Q: The target is a BMP family ABC transporter substrate-binding protein from Micromonosporaceae.

Target sequence: MDKRLQGSAATGRDAGRRLPGRPSWWLGGAAAVLVAAGLATWALWPGDERPDPRSRVYTEASACLLTPAQGTTDASAAPVWAGMQQASTETRGKVSFLEVDGAQTAQNASTFLATLVNGGCDVVLAAGEAPNGAVLQGAGQFPQAKFIAVTTVDDGKSLANVVRVTDSDPARVTSRVHDLVAEVLSAKGD

Starting minibinder sequence: DVYVKYYYSGGASFFFRANDRQLAFLKLLASFLRRNGERAFLQVFANYSEDYSDEEYERQFRRFRRHMIRLVRRVIRRRIRRAA

A model of the two together, with the target as the first chain:
């Protein structure tokens, strides 16, 4: 591997510059090996628990949360998730979340939102700036879908299929989300 | 453990169990695929499992693994060709 050519590229402030930029065939082989090793390691590490396929009976009702990159540990998402889990426990409705990966923008979050809407969620909740941006930008494209936007920002606009939760206190967010989601999950799961 | 539903562009999905380490790997894999033009989404469920036998869960994971290896290989070949 010849390193002299890297010195001629730039003297800028690229302290994190990686060398070489892209050795073409080595990256292809190395990445495939890493994936295979990861999947093989999965087979060696699974817990030896047998699932009880009938330990819980769940309804068809589903509530889904779109979160920022940190998922349910995100400060804005955690109280929302807690309320959703409480509603699931009471109603036996399904609750799940999907993290926005990549750029934390409304535009990027919109592709993740569409996945939840088309995936059979009876209500889609949003927590955090990018997920809420996607809901507020895109709710009109899904007029039959129901959304809960959990955000302290109130721009005064009303969308027929969006319920807003604007509380700043996490405990009030959890309580409000619990009540709203339990209503949706109960109405469907009856 | 949690239960996950893994989606691909093209509509294929698989439902299986994952512990915390496996979940972290799946997130990295989804990010890699997405950065390379594939739409991979990882939806995580609480308080829910499909009514599958152990054999069905194993079958789901084997099909996921085979499909994933093939997809990753295709992505890498495509990247190498574009760089050449």
């Amino acid at each position: 591997m010849d390193k002299r050519l890297q010195g001629s590229a730039a003297t800028g402030r690229d302290a994190g510059r990686r060398l070489p930029g892209r050795p073409s065939w080595w990256l292809g082989g190395a990445a495939a090996v890493l994936v295979a090793a990861g999947l093989a390691t999965w087979a060696l590490w699974p817990g030896d628990e047998r699932p009880d396929p009938r330990s819980r009976v769940y309804t068809e009702a589903s509530a889904c949360l779109l979160t920022p990159a940190q998922g349910t540990t995100d400060a804005s998402a955690a109280p929302v998730w807690a309320g959703m889990q409480q509603a699931s426990t009471e109603t036996r409705g399904k609750v799940s979340f999907l993290e926005v990966d990549g750029a934390q923008t409304a535009q990027n979050a919109s592709t993740f939102l569409a996945t939840l809407v088309n995936g059979g969620c009876d209500v889609v909740l949003a927590a955090g700036e990018a997920p809420n941006g996607a809901v507020l930008q895109g709710a009109g494209q899904f007029p039959q879908a129901k959304f809960i936007a959990v955000t302290t920002v109130d721009d005064g606009k009303s969308l027929a299929n969006v319920v807003r939760v604007t509380d700043s206190d996490p405990a009030r967010v959890t309580s409000r989300v619990h009540d709203l989601v339990a209503e949706v999950l109960s109405a469907k799961g009856d | 453990d949690v239960y996950v539903k893994y989606y691909y562009s093209g509509g294929a999905s698989f439902f299986f169990r994952a512990n915390d380490r496996q979940l972290a790997f799946l997130k990295l894999l989804a990010s890699f695929l997405r950065r390379n033009g594939e739409r991979a989404f990882l939806q995580v469920f609480a308080n829910y499992s499909e009514d599958y036998s152990d054999e069905e869960y194993e079958r789901q994971f084997r099909r996921f693994r085979r499909h994933m290896i093939r997809l990753v290989r295709r992505v890498i070949r495509r990247r190498i060709r574009r760089a050449a």

A: Every structure and outcome here comes from computational prediction, not from measurement in an assay.

Q: What does Y48P do in the binder?

A: It is predicted to bind far more tightly and becomes the working design. Loop residue Tyr48 rests against target Tyr58 and Lys94, whereas proline keeps only Tyr58. Binder Asn47 now meets Lys94 and trades a hydrogen bond to Tyr58 for one to the target's Val95 backbone. Proline may stiffen the loop in a helpful shape.

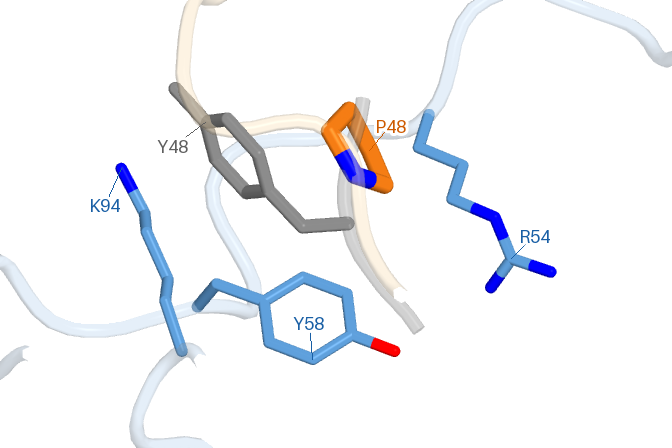
Y48P near target Arg54, Tyr58 and Lys94, with the old side chain gray, the new one orange and target residues blue. Here and below, any dashes link polar atoms that lie close in one sampled model; only those that persist from model to model count as bonds in the text.

Q: What about R65I, in the second helix?

A: It scores below the working design. Both side chains contact target Leu39, but binder Arg21 and Gln22 lose target Trp45, while binder Phe61 gains target Ala43. The cost may be indirect.

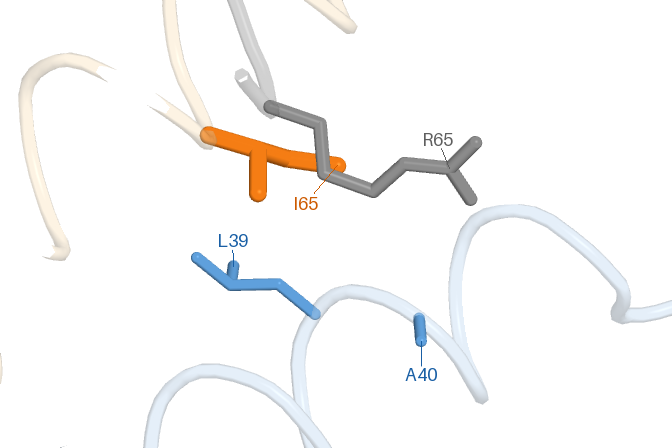
R65I beside target Leu39 and Ala40.

Q: And F16R, R34G and D51S together?

A: The predicted effect is strongly negative. In the working design, Phe16 lies against target Trp42, Arg34 meets target Phe112, and Asp51 forms a salt bridge with target Arg56. The variant cannot be placed reliably, so its contacts are unknown.

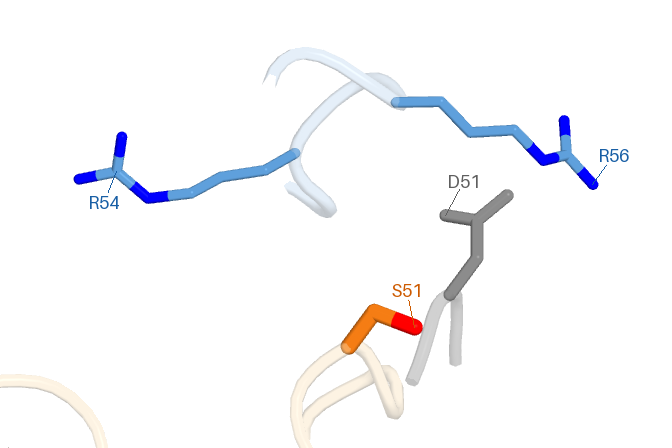
D51S near target Arg54 and Arg56, with the variant overlaid on the earlier pose.

Q: How do K27N, R34S and D51Y fare?

A: This design is predicted to bind far more weakly. It removes the charges pairing Lys27 with target Glu99 and Asp51 with target Arg56, and shortens the side chain reaching target Phe112. Any of these could matter, but no dependable pose emerges.

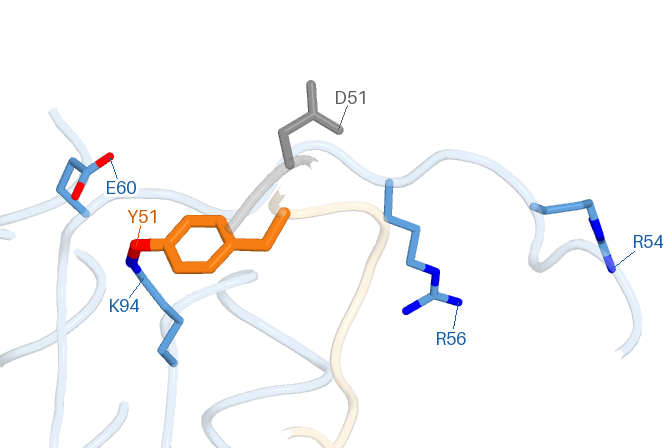
D51Y among target Arg54, Arg56, Glu60 and Lys94.

Q: What happens with R21F, Q22I and Y52M?

A: They score far below the working design. Beforehand, Arg21 and Gln22 in the first helix contact target Trp45, Gln22 also meets target Trp42, and loop residue Tyr52 has no stable partner. The new placement is too uncertain to explain the loss.

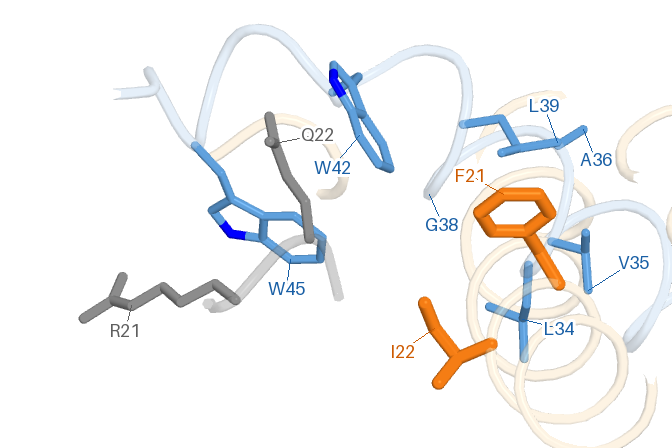
Q22I and R21F overlaid on the earlier pose, near target Leu39, Trp42 and Trp45.

Q: And F16M, R21V and Q22Y?

A: The combination is computed to be highly unfavorable. The binder sits differently, and all three positions, which together contacted target Trp42 and Trp45, lose steady contact. No single replacement can be blamed.

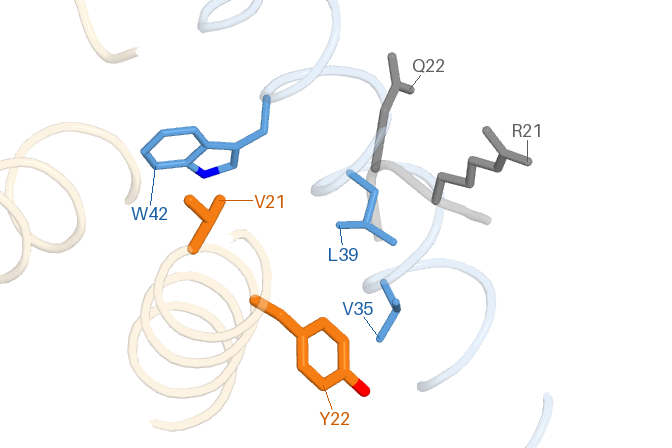
Q22Y and R21V near target Val35, Leu39 and Trp42, with the old binder overlaid on the new pose.

Q: What does R39Q do alone?

A: Predicted binding is essentially unchanged, and the replacement is not kept. Neither side chain at this loop position holds on to the target, which may explain the tolerance.

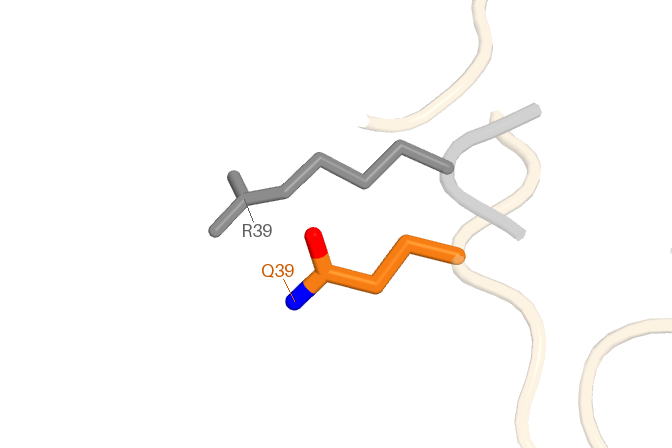
R39Q, with no target residue close enough to draw.

Q: How about F64A, in the second helix?

A: The predicted effect is positive, and Ala64 joins Pro48 in the working design. Phe64 only grazes target Leu39, and alanine has no lasting contact. The binder shifts: its Phe16 and Gln22 leave target Trp42, and its Arg21 leaves target Trp45. Removing the ring may let it settle better, but the contacts do not explain the gain.

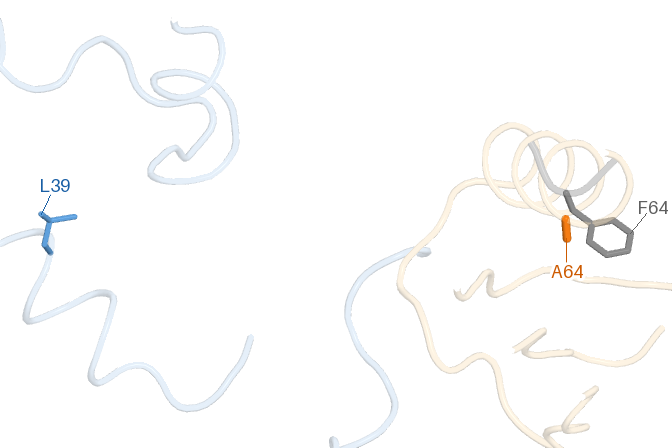
F64A beside target Leu39.

Q: What comes of R34V, F41N and V44S?

A: Binding is predicted to be much weaker. Val34 loses arginine's salt bridge to target Asp101 and only brushes Phe112. In the third strand, Phe41 covers target Thr111, Phe112 and Thr115, while asparagine retains only Thr115, adding a hydrogen bond to it. Ser44 preserves valine's backbone pairing with target Phe97, so the lost charge pair and aromatic packing seem likelier causes, though neither is isolated.

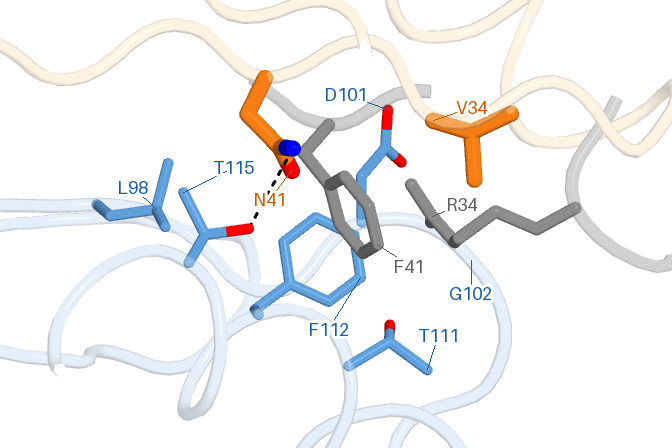
F41N and R34V near target Asp101, Thr111, Phe112 and Thr115.

Q: And the loop replacement S53D?

A: It scores level with the working design and is set aside. Serine's faint contact with target Arg54 disappears. Binder Asn47 and Pro48 pick up target Lys94 and Ser55, respectively, but binder Asp54 approaches target Asp52, where repulsion may offset those gains.

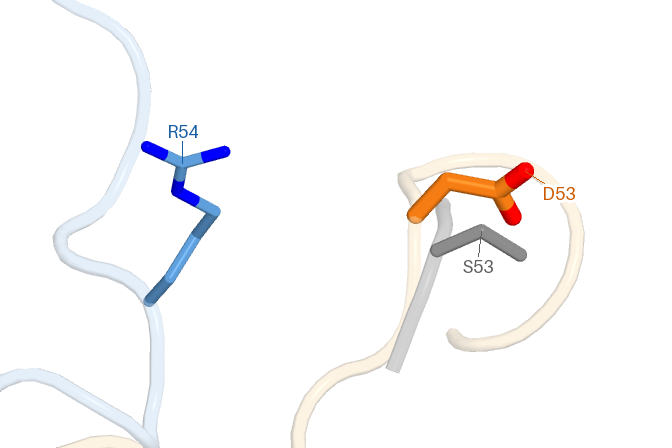
S53D beside target Arg54.

Q: What about Y7S, R34W and P48M?

A: They are computed to be very unfavorable, and the binder adopts another pose. Ser7 loses the first strand's contact with target Thr115, and Met48 skims target Lys94 instead of resting on Tyr58. Trp34 still meets target Phe112 and hydrogen-bonds to the Asp101 backbone, but cannot form a salt bridge. Their separate costs are unknown.

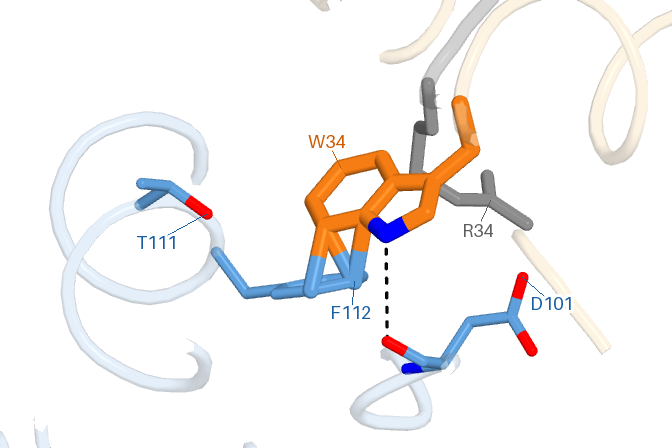
R34W near target Asp101, Thr111 and Phe112, with the old binder overlaid on the new pose.

Q: How do K27W, R39H and F45M compare?

A: They score below the working design. In a shifted pose, Trp27 lies against target Glu99 and Asp101 without lysine's salt bridge to Glu99. His39 still grazes target Thr111, and Met45 still meets target Ser96, making the missing charge a plausible cause.

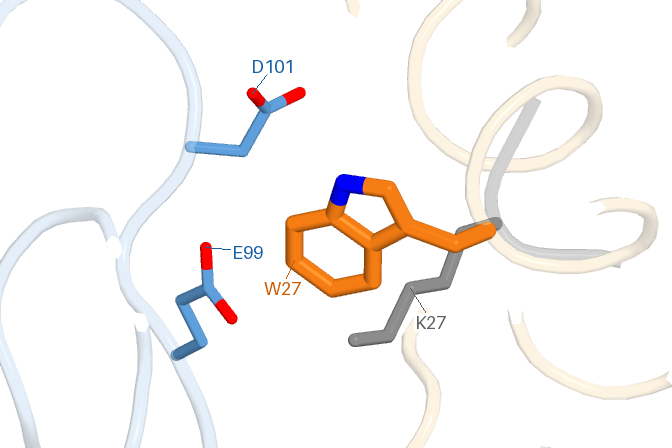
K27W beside target Glu99 and Asp101.

Q: And K27S by itself?

A: It is predicted to bind more weakly. Short, neutral serine loses the salt bridge to target Glu99, although binder Asn47 gains target Lys94. This single replacement suggests that the first helix needs a long, positive side chain here.

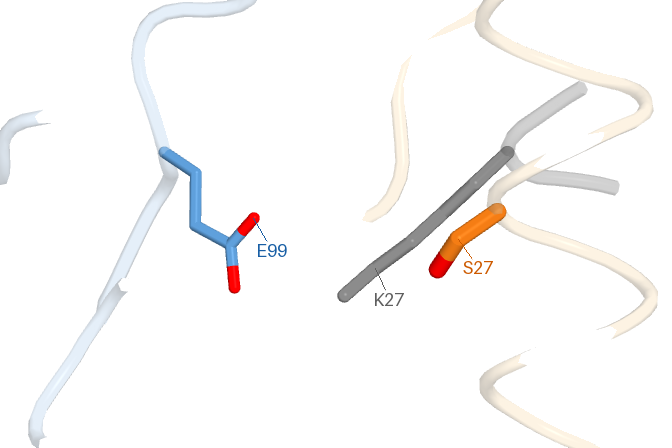
K27S beside target Glu99.

Q: What does Q43E do in the third strand?

A: The predicted effect is neutral, so glutamine stays. Despite a shift in pose, the similarly shaped glutamate keeps the hydrogen bond to target Ser96 and the contact with Leu116. Shape may count for more than charge here.

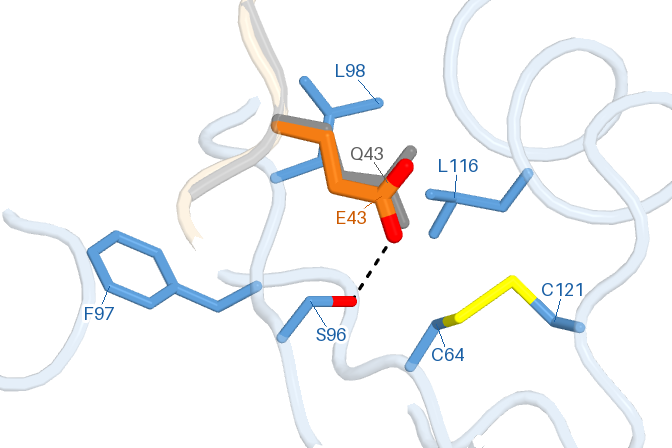
Q43E near target Ser96 and Leu116, with the old binder overlaid on the new pose.

Q: And D51N?

A: It scores about the same and is not carried forward. In this working design, Asp51 only brushes target Arg54, Ser55 and Arg56. Asparagine loses those contacts as the binder shifts, apparently at little cost.

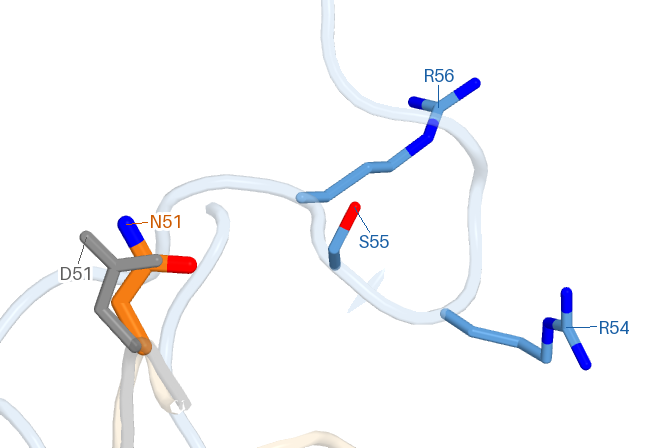
D51N near target Arg54, Ser55 and Arg56.

Q: What happens with Y7I, R39Q and I80L?

A: This design is predicted to bind more tightly and becomes the working design. The pose shifts, yet Ile7 still contacts target Thr115, Gln39 still skims target Thr111, and position 80 in the second helix remains without a steady partner. Branched isoleucine may suit the strand, but the contacts do not explain the gain, and no replacement can take sole credit.

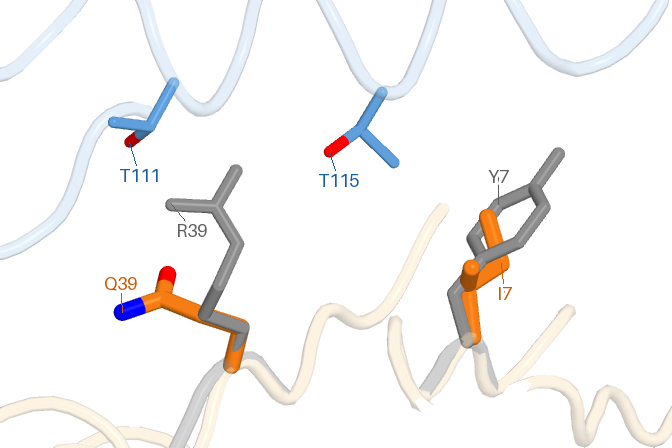
Y7I and R39Q near target Thr111 and Thr115, with the old binder overlaid on the new pose.

Q: How about R21K, S31D and F61Y?

A: The predicted effect is negative. Ser31 in the first helix hydrogen-bonds to target Asp101, whereas aspartate puts a like charge beside it, and the pose shifts. Binder positions 21 and 61 lack stable contacts before and after, so repulsion is the likeliest explanation.

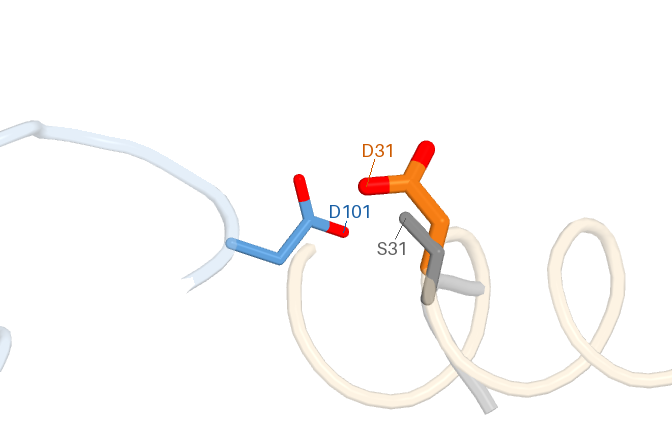
S31D beside target Asp101.

Q: Which design is best overall?

A: The one carrying Y7I, R39Q, Y48P, F64A and I80L. It is predicted to bind far more tightly than the start, with a confidently modelled interface.

Final sequence: DVYVKYIYSGGASFFFRANDRQLAFLKLLASFLRRNGEQAFLQVFANPSEDYSDEEYERQFRRARRHMIRLVRRVIRRRLRRAA

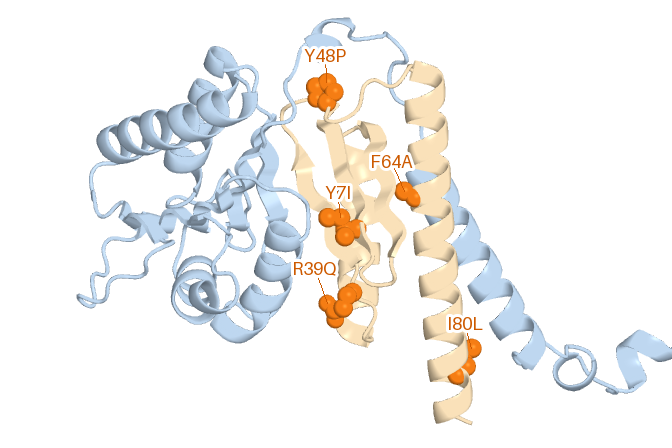
The final complex, with the target pale blue, the binder pale orange and side chains that differ from the start as orange spheres.

Q: What does this target want from a binder?

A: The predictions favor backbone pairing, from binder Val44 to target Phe97 and from binder Ala46 to target Val95. Alongside it, aromatic Phe41 covers target Thr111, Phe112 and Thr115, hydrophobic Ile7 meets Thr115, and glutamine or glutamate at binder position 43 hydrogen-bonds to target Ser96.

The target's acidic Glu99 and Asp101 appear to suit positive side chains at binder positions 27 and 34, with a small, neutral hydrogen-bonding one at 31. In the binder's loop, the predictions favor proline at 48 against target Tyr58, with Asn47 hydrogen-bonding to target Ser88 and the Val95 backbone. They also prefer alanine to phenylalanine at binder position 64, while 39, 51 and 53 tolerate the polar replacements tried singly.

The changes to avoid, by these predictions, are removing the binder's Lys27 charge and, less certainly because they come in combinations, replacing its Arg34 or Phe41 or placing an acid beside target Asp101.